Biochemist: The target is a STAS domain-containing protein from Synechococcaceae.

Target sequence: MGRNDADASKKDGGSMRESHNSGISITKVQGILLVTMQPDLDSDQFRDLTTLLGEKVAKDRPKAVVLDFSTVQLLSHSEYERIYSMLLSLHLLGPQVAISNLCREVVLYLAESEAIHPEIRFFLGIEDAMQHFSAEGASSHGR

Starting minibinder: QSLLKSQDSLAAAYKAIQLNQDLDKLSKKEAEERGKAIIKSVKDPEDKKKYKRIVKRILKRFDKQ

This is the structural model for those sequences.
């Protein structure tokens, strides 16, 4: 009787999720971590992303982390708050944190509000973010 | 045409947020120049009025000191 074979297959079937957020791109450019977000992250994928970014920040010590939302057309209020909380956590590790390509409705709401959110920078696109962080340490008078 | 208005109004929204965040790092002259550039970048008259109010509110924070 193969009484223990079913349990043994559980141990073999403990396959590691070499899981990848296959739709998420993380690239380091000029000391900046650029993260291309995806619209369909579930809570496990979001948690895995947060852990991965925390590890990359601790090892690579980037000067900034930029979350790009160009692929995300809709963002609920609760989703935005979750992203804000993640960025705040990453900011405590040292880097500046930013969002690019945030959807129109959220951006217009922020522009009309009195909230400043000094911990998080907002850019129209990735090029604007790169220009900003490349110039951050060169606040010379230039002439 | 309406897509063009949406694009310039969206870009102006980002610049307004950034001006508000940067205010303590700017001279009054620099802040006023950025505010004028934001308003000038918006073509639609209704949006332009909105950004005039937004910029005025931001700059008023600077001048309260």
């Amino acid at each position: 009787m193969g009484r223990n074979d079913a349990d043994a297959s559980k141990k073999d079937g403990g396959s590691m999720r070499e899981s990848h957020n296959s739709g998420i791109s993380i690239t380091k450019v000029q000391g900046i971590l650029l993260v291309t977000m995806q619209p369909d992250l579930d809570s496990d994928q979001f948690r895995d992303l947060t852990t991965l970014l925390g590890e990359k920040v601790a090892k690579d010590r980037p000067k900034a982390v930029v979350l790009d939302f160009s692929t995300v057309q809709l963002l609920s209020h609760s989703e935005y708050e979750r992203i804000y909380s993640m960025l705040l956590s990453l900011h405590l590790l040292g880097p500046q944190v930013a969002i690019s390509n945030l959807c129109r409705e959220v951006v217009l709401y922020l522009a009309e509000s009195e909230a400043i959110h000094p911990e998080i920078r907002f850019f129209l696109g990735i090029e604007d973010a790169m220009q900003h962080f490349s110039a951050e340490g060169a606040s010379s008078h230039g002439r | 045409q309406s897509l063009l208005k949406s694009q310039d109004s969206l870009a102006a929204a980002y610049k307004a947020i950034q001006l508000n965040q940067d205010l303590d790092k700017l001279s009054k002259k620099e802040a006023e120049e950025r505010g004028k550039a934001i308003i000038k970048s918006v073509k639609d008259p209704e949006d332009k009025k909105k950004y005039k109010r937004i910029v005025k509110r931001i700059l008023k924070r600077f001048d309260k000191q």

Structural biologist: All structures and binding effects here are computed, and none has been measured.

Biochemist: What does Q18I+N20V do? In the binder's first helix, Gln18 hydrogen-bonds to the backbone of target Phe122, and Asn20 grazes target Ala115 and Ile116.

Structural biologist: It brings a large predicted loss against the starting design, our reference, and the binder cannot be placed reliably. Isoleucine has no side-chain group to make that hydrogen bond, a plausible cause, though Val20 may contribute.

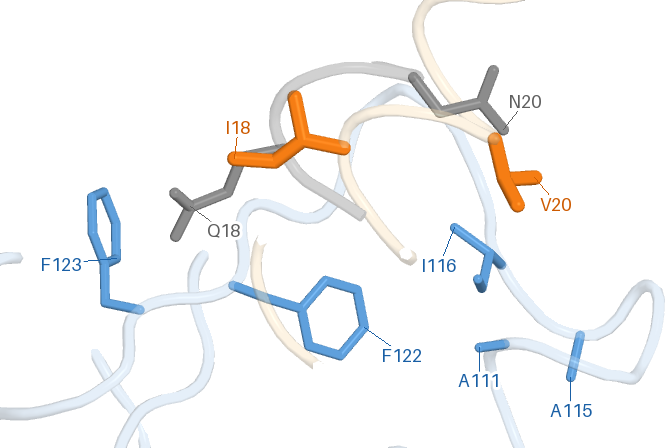
Q18I and N20V near target Ala115, Ile116 and Phe122, with old side chains gray, new ones orange and target residues blue. In every panel, a dashed line is a polar contact in that particular model; a bond that most other predictions lack is treated as absent in the text.

Biochemist: And L10K+I17T? On the same helix, Leu10 lies against target Arg104, Val107 and Leu124, and Ile17 against target Leu110, Ala111 and Phe122.

Structural biologist: That is expected to hurt, and the pose is uncertain. The patch is mostly hydrophobic, so a charged lysine near Arg104 and a smaller, polar threonine probably both fit poorly.

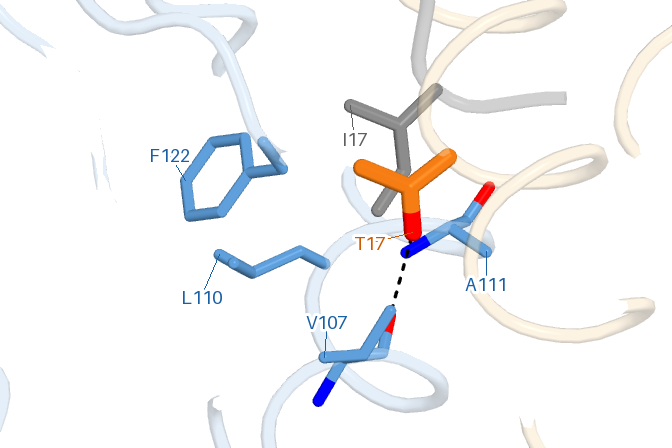
I17T beside target Val107, Leu110, Ala111 and Phe122.

Biochemist: What about L10V+L23V? Leu10 has those same partners, while the binder's loop residue Leu23 has no lasting contact.

Structural biologist: This is a predicted gain and becomes the reference. Val10 retains only target Arg104, and Val23 stays clear. Binder Ala13 now meets target Leu108 and binder Lys50 rests against target Glu112, while binder Asp22 loses its salt bridge to target Arg121. A shorter side chain may let the helix settle differently, but neither replacement is tested alone.

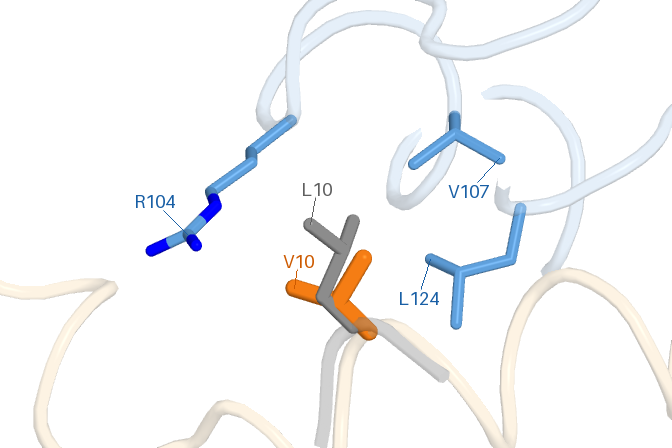
L10V with target Arg104, Val107 and Leu124.

Biochemist: How does L4E+Y51V fare? Binder Leu4, near the N-terminus, brushes target Arg104, and Tyr51, in the third helix, brushes target Leu108.

Structural biologist: It is predicted to bind much worse. Neither new residue holds a contact. Binder Ile54 gains target Ala111, while binder Gln21 stops resting on target Ile116. These small changes hardly explain the loss; valine's poor helix propensity might matter.

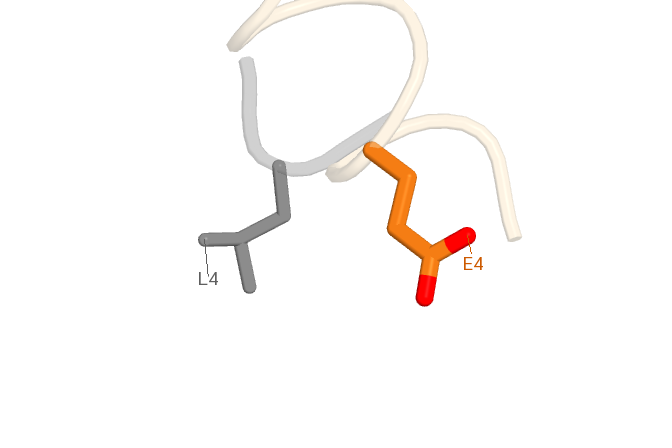
L4E, with the old binder laid onto the new pose and no target residue close enough to draw.

Biochemist: Take I17Q+Q21Y. Ile17 sits in the hydrophobic patch, and binder Gln21 hydrogen-bonds to the backbone of the target loop around His117 and Ile120.

Structural biologist: The pair is predicted to destabilize the complex severely, leaving no trustworthy pose. I suspect a double mismatch: a polar amide among nonpolar groups, and a bulky ring where an amide suits the exposed backbone.

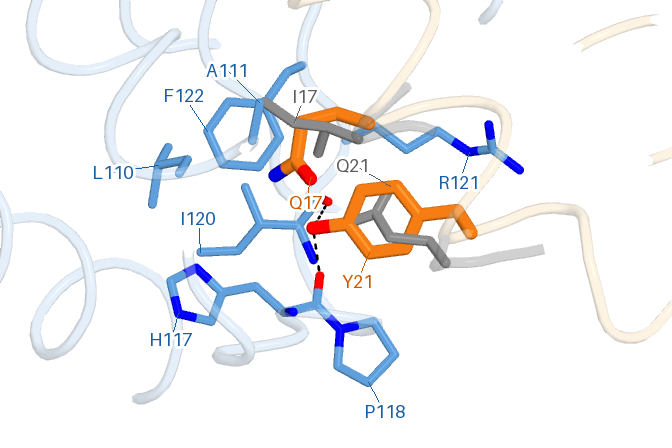
I17Q and Q21Y near target Leu110, Ala111, His117, Ile120 and Phe122.

Biochemist: What of Q7K+R57K? Binder Gln7 just reaches target Arg104. Arg57, in the third helix, hydrogen-bonds to the backbone of target Ala111, Glu112 and Ser113 and leans on Glu114.

Structural biologist: A predicted loss. Lys7 makes no stable contact, and Lys57 only skims target Glu112 and Glu114. Lysine keeps the charge, but probably cannot match the way arginine's broad guanidinium group reaches several carbonyls at once.

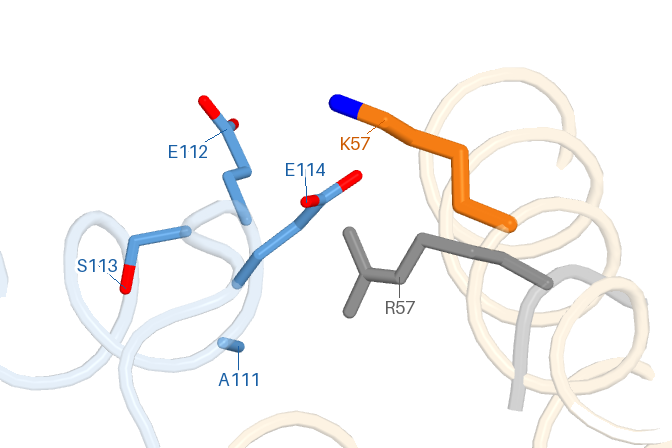
R57K beside target Ala111, Glu112, Ser113 and Glu114.

Biochemist: Suppose we take A13Y+K50L+R57K. Binder Ala13 touches target Val107 and Leu108, Lys50 forms a salt bridge with target Glu112, and Arg57 holds that backbone.

Structural biologist: The design is predicted to bind worse, and its pose shifts. Tyr13 contacts target Val107, Leu110 and Ala111 and bonds to the Ala115 backbone. Leu50 lies on target Ala111, Glu112 and Glu114, and Lys57 pairs with Glu114. Despite other new contacts, binder Ile17 leaves target Leu110 and Ala111, and Gln18 loses its backbone bond. The tyrosine may be crowding the helix out of position.

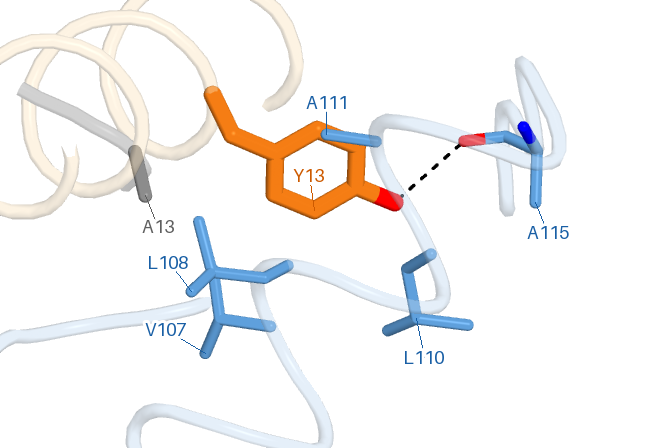
A13Y among target Val107, Leu108, Leu110, Ala111 and Ala115.

Biochemist: And L3D+Y14K? Binder Leu3 rests on target Arg104. Tyr14, in the first helix, covers target Val107, Phe122, Phe123 and Leu124 and hydrogen-bonds to the Leu102 backbone.

Structural biologist: That is expected to hurt badly, and no dependable pose emerges. Burying a lysine's charge in that hydrophobic cluster is the likelier problem, though Asp3 cannot be excluded.

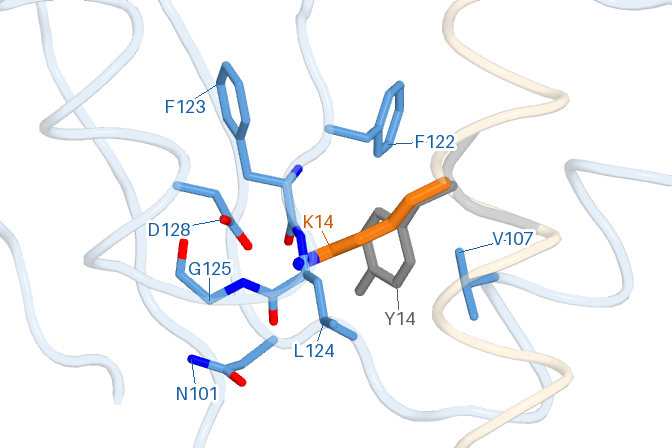
Y14K near target Val107, Phe122, Phe123 and Leu124, with the variant laid onto the earlier design's pose.

Biochemist: How about S6G+Y14I+D24G? Tyr14 has the contacts just described; the binder's loop residues Ser6 and Asp24 have no persistent ones.

Structural biologist: Together they are predicted to stabilize the complex, giving a new reference. Ile14 keeps the hydrophobic partners without the bond to target Leu102, so that bond seems dispensable. The Gly6 backbone hydrogen-bonds to target Arg104, and Gly24 stays away. Any of the replacements could supply the gain.

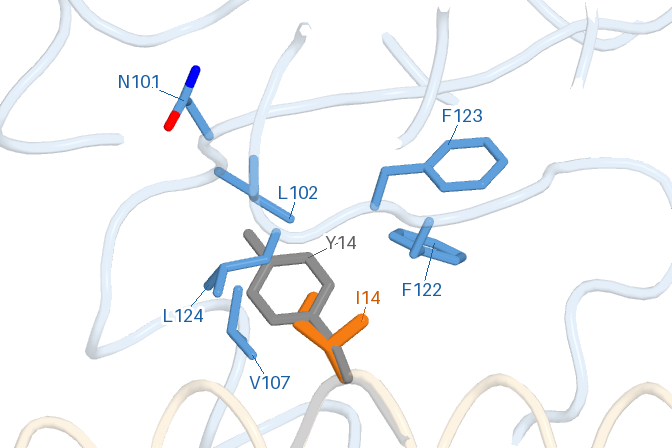
Y14I with target Leu102, Val107, Phe122, Phe123 and Leu124.

Biochemist: What happens with G6D+D22E+R53D? Gly6 bonds to target Arg104, binder Asp22 again bridges to target Arg121 in this reference, and binder Arg53 has no regular partner.

Structural biologist: The outcome is a predicted loss. Asp6 touches target Arg104 without forming a salt bridge, and Glu22 and Asp53 hold no contact. The lost polar links may explain it, as may extra negative charge on the helix facing target Glu112.

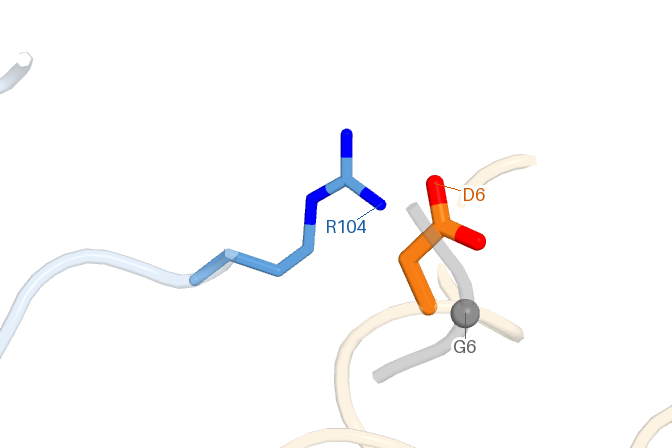
G6D beside target Arg104.

Biochemist: Consider K50I+R57K. Binder Lys50 lies against target Glu112, and Arg57 bonds to the backbone from Ala111 to Ser113.

Structural biologist: Binding is predicted to be far worse. Ile50 hardly reaches Glu112, and Lys57 trades the backbone bonds for a salt bridge with target Glu114. Binder Asn20 and Ile54 gain contacts, while Gly6 loses its bond. Charge pairing seems a poor substitute for arginine's hydrogen bonds, though Ile50 may share the blame.

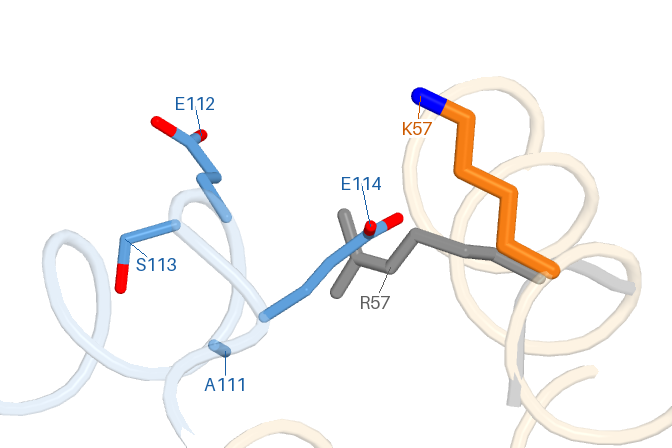
R57K with target Ala111, Glu112, Ser113 and Glu114.

Biochemist: And A13D+I14N? Binder Ala13 meets target Val107 and Leu108, and Ile14 fills the cluster around target Phe122.

Structural biologist: Here the predicted loss is large, with no credible placement. Both replacements present polar groups to a greasy surface, where they would probably shed water without finding partners.

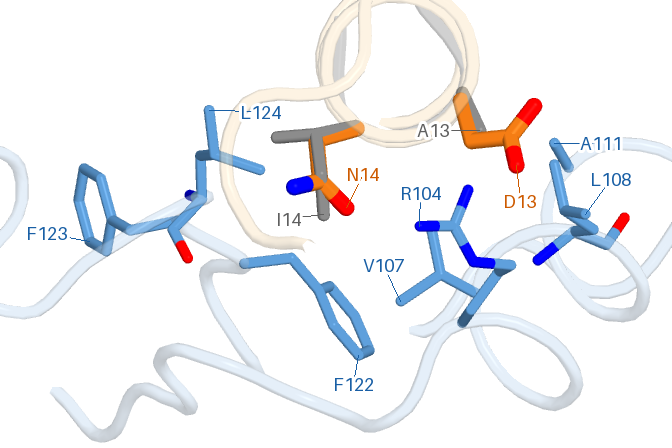
A13D and I14N near target Val107, Leu108, Phe122 and Leu124, with the variant laid onto the earlier design's pose.

Biochemist: What about L4Y+G6Q+Q7E, near the binder's N-terminus? Of these positions, only Gly6 has a steady contact, with target Arg104.

Structural biologist: Predicted binding is essentially unchanged, so the reference stays. Gln6 grazes Arg104, and Tyr4 and Glu7 make no lasting contact. Binder Asn20 gains target Ile116, and Arg57 loses its bond to target Ser113. This end appears fairly tolerant.

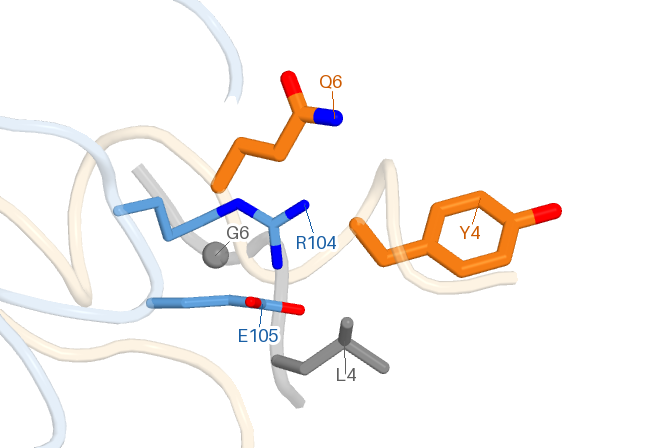
L4Y and G6Q near target Arg104 and Glu105.

Biochemist: How does R57A+R61I do? Besides Arg57 and its backbone bonds, this changes binder Arg61, which lies on target Ile116.

Structural biologist: It is predicted to destabilize the complex greatly. Ala57 scarcely reaches target Glu114, and Ile61 loses contact. Both are probably too short to span the gap from the third helix, and neither side chain can donate a hydrogen bond.

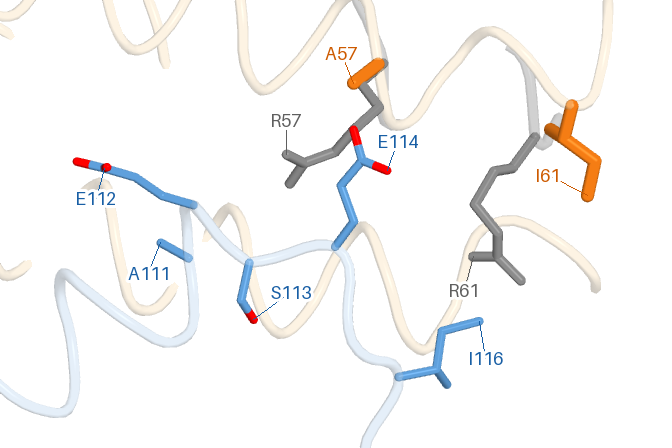
R57A and R61I near target Ala111 to Glu114 and Ile116.

Biochemist: Take A11Q+I14V+R57F. Binder Ala11 skims target Leu124, Ile14 sits in the hydrophobic cluster, and Arg57 grips the target backbone.

Structural biologist: This combination is expected to hurt a great deal, and the pose is unreliable. Phenylalanine cannot supply arginine's bonds, valine may underfill the cluster, and glutamine may crowd Leu124. Their effects cannot be separated.

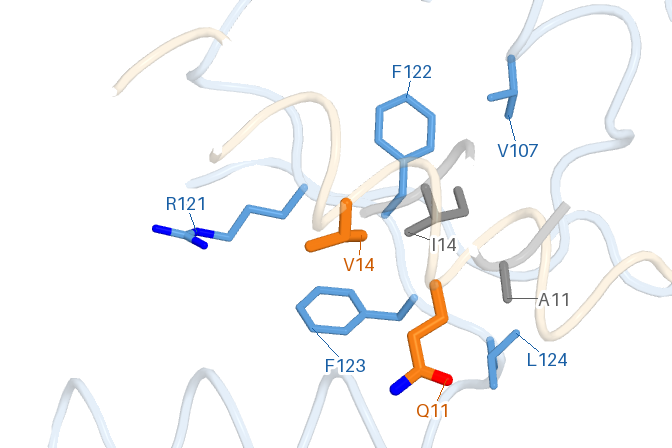
A11Q and I14V near target Val107, Phe122, Phe123 and Leu124.

Biochemist: And A13M+Y51L? Binder Ala13 touches target Val107 and Leu108, and Tyr51 lightly contacts Leu108.

Structural biologist: The pair is expected to help and becomes the reference. Met13 keeps both partners, while Leu51 has no steady contact. Binder Val10 gains target Val107, Ala11 settles on target Leu124, and binder Asp47 forms a salt bridge with target Arg104, which loses its bond to Gly6. Flexible methionine may fill space that alanine leaves, without tyrosine's rigid bulk, though Leu51 could contribute too.

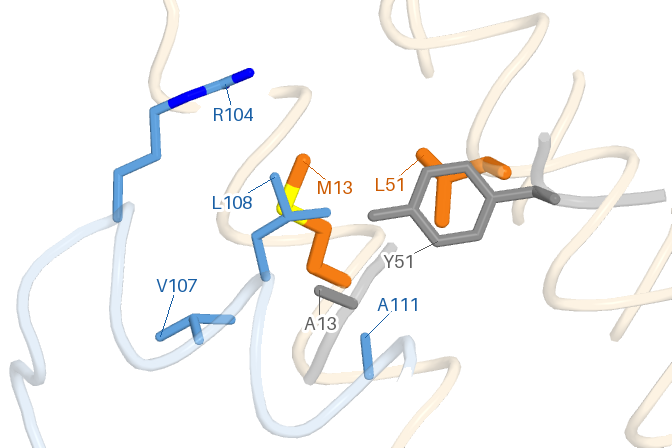
A13M and Y51L near target Arg104, Val107, Leu108 and Ala111.

Biochemist: What does Q21F+I54Y give? Binder Gln21 rests on target Ile116 and bonds to the His117 and Ile120 backbone; Ile54 lies against target Ala111 and Glu112.

Structural biologist: A large predicted loss, with the binder's position in doubt. Phenylalanine cannot make the amide's hydrogen bonds, and tyrosine may be too large for position 54.

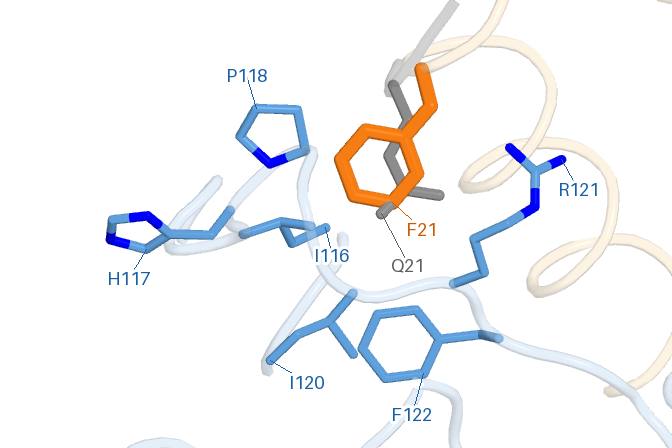
Q21F beside target Ile116, His117, Pro118 and Ile120.

Biochemist: And L3G+I54T+R57L? Binder Leu3 now has no stable contact, while Ile54 and Arg57 both engage target Ala111 and Glu112.

Structural biologist: It is predicted to bind far worse, without a convincing pose. Threonine offers less nonpolar surface and leucine no side-chain hydrogen bonds, so the third helix probably loses its hold.

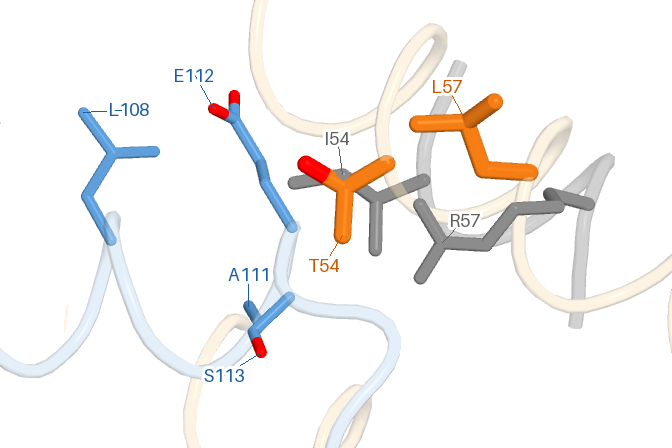
I54T and R57L near target Leu108, Ala111, Glu112 and Ser113.

Biochemist: Which design is best overall?

Structural biologist: The one carrying S6G+L10V+A13M+Y14I+L23V+D24G+Y51L. It is predicted to bind much better than the start, with a confidently modelled interface.

Its sequence: QSLLKGQDSVAAMIKAIQLNQDVGKLSKKEAEERGKAIIKSVKDPEDKKKLKRIVKRILKRFDKQ

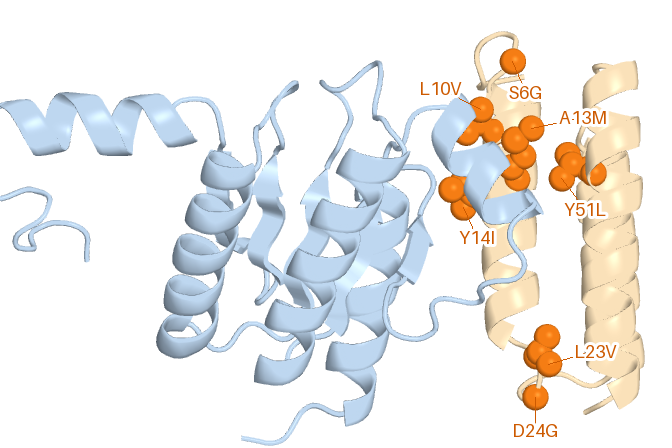
The final complex, with the target pale blue, the binder pale orange and side chains that differ from the start as orange spheres.

Biochemist: So what does this target want from a binder?

Structural biologist: The predictions favor a nonpolar face on the first helix: Val10, Ala11, Met13, Ile14 and Ile17, covering target Val107, Leu108, Leu110, Ala111 and Phe122 to Leu124. Beside it, they favor glutamines at 18 and 21, bonding to the target backbone at Phe122, His117 and Ile120.

On the third helix they favor Arg57 for the backbone from target Ala111 to Ser113, a medium-sized hydrophobe like Ile54, and the long Arg61 reaching target Ile116. Binder Asp47 and Arg53 add salt bridges to target Arg104 and Glu112, respectively.

They disfavor polar or charged residues in the hydrophobic patch, aromatic rings at 13, 21 or 54, and replacing Arg57, even with lysine. Since every design combines replacements, each preference for a single position remains an inference.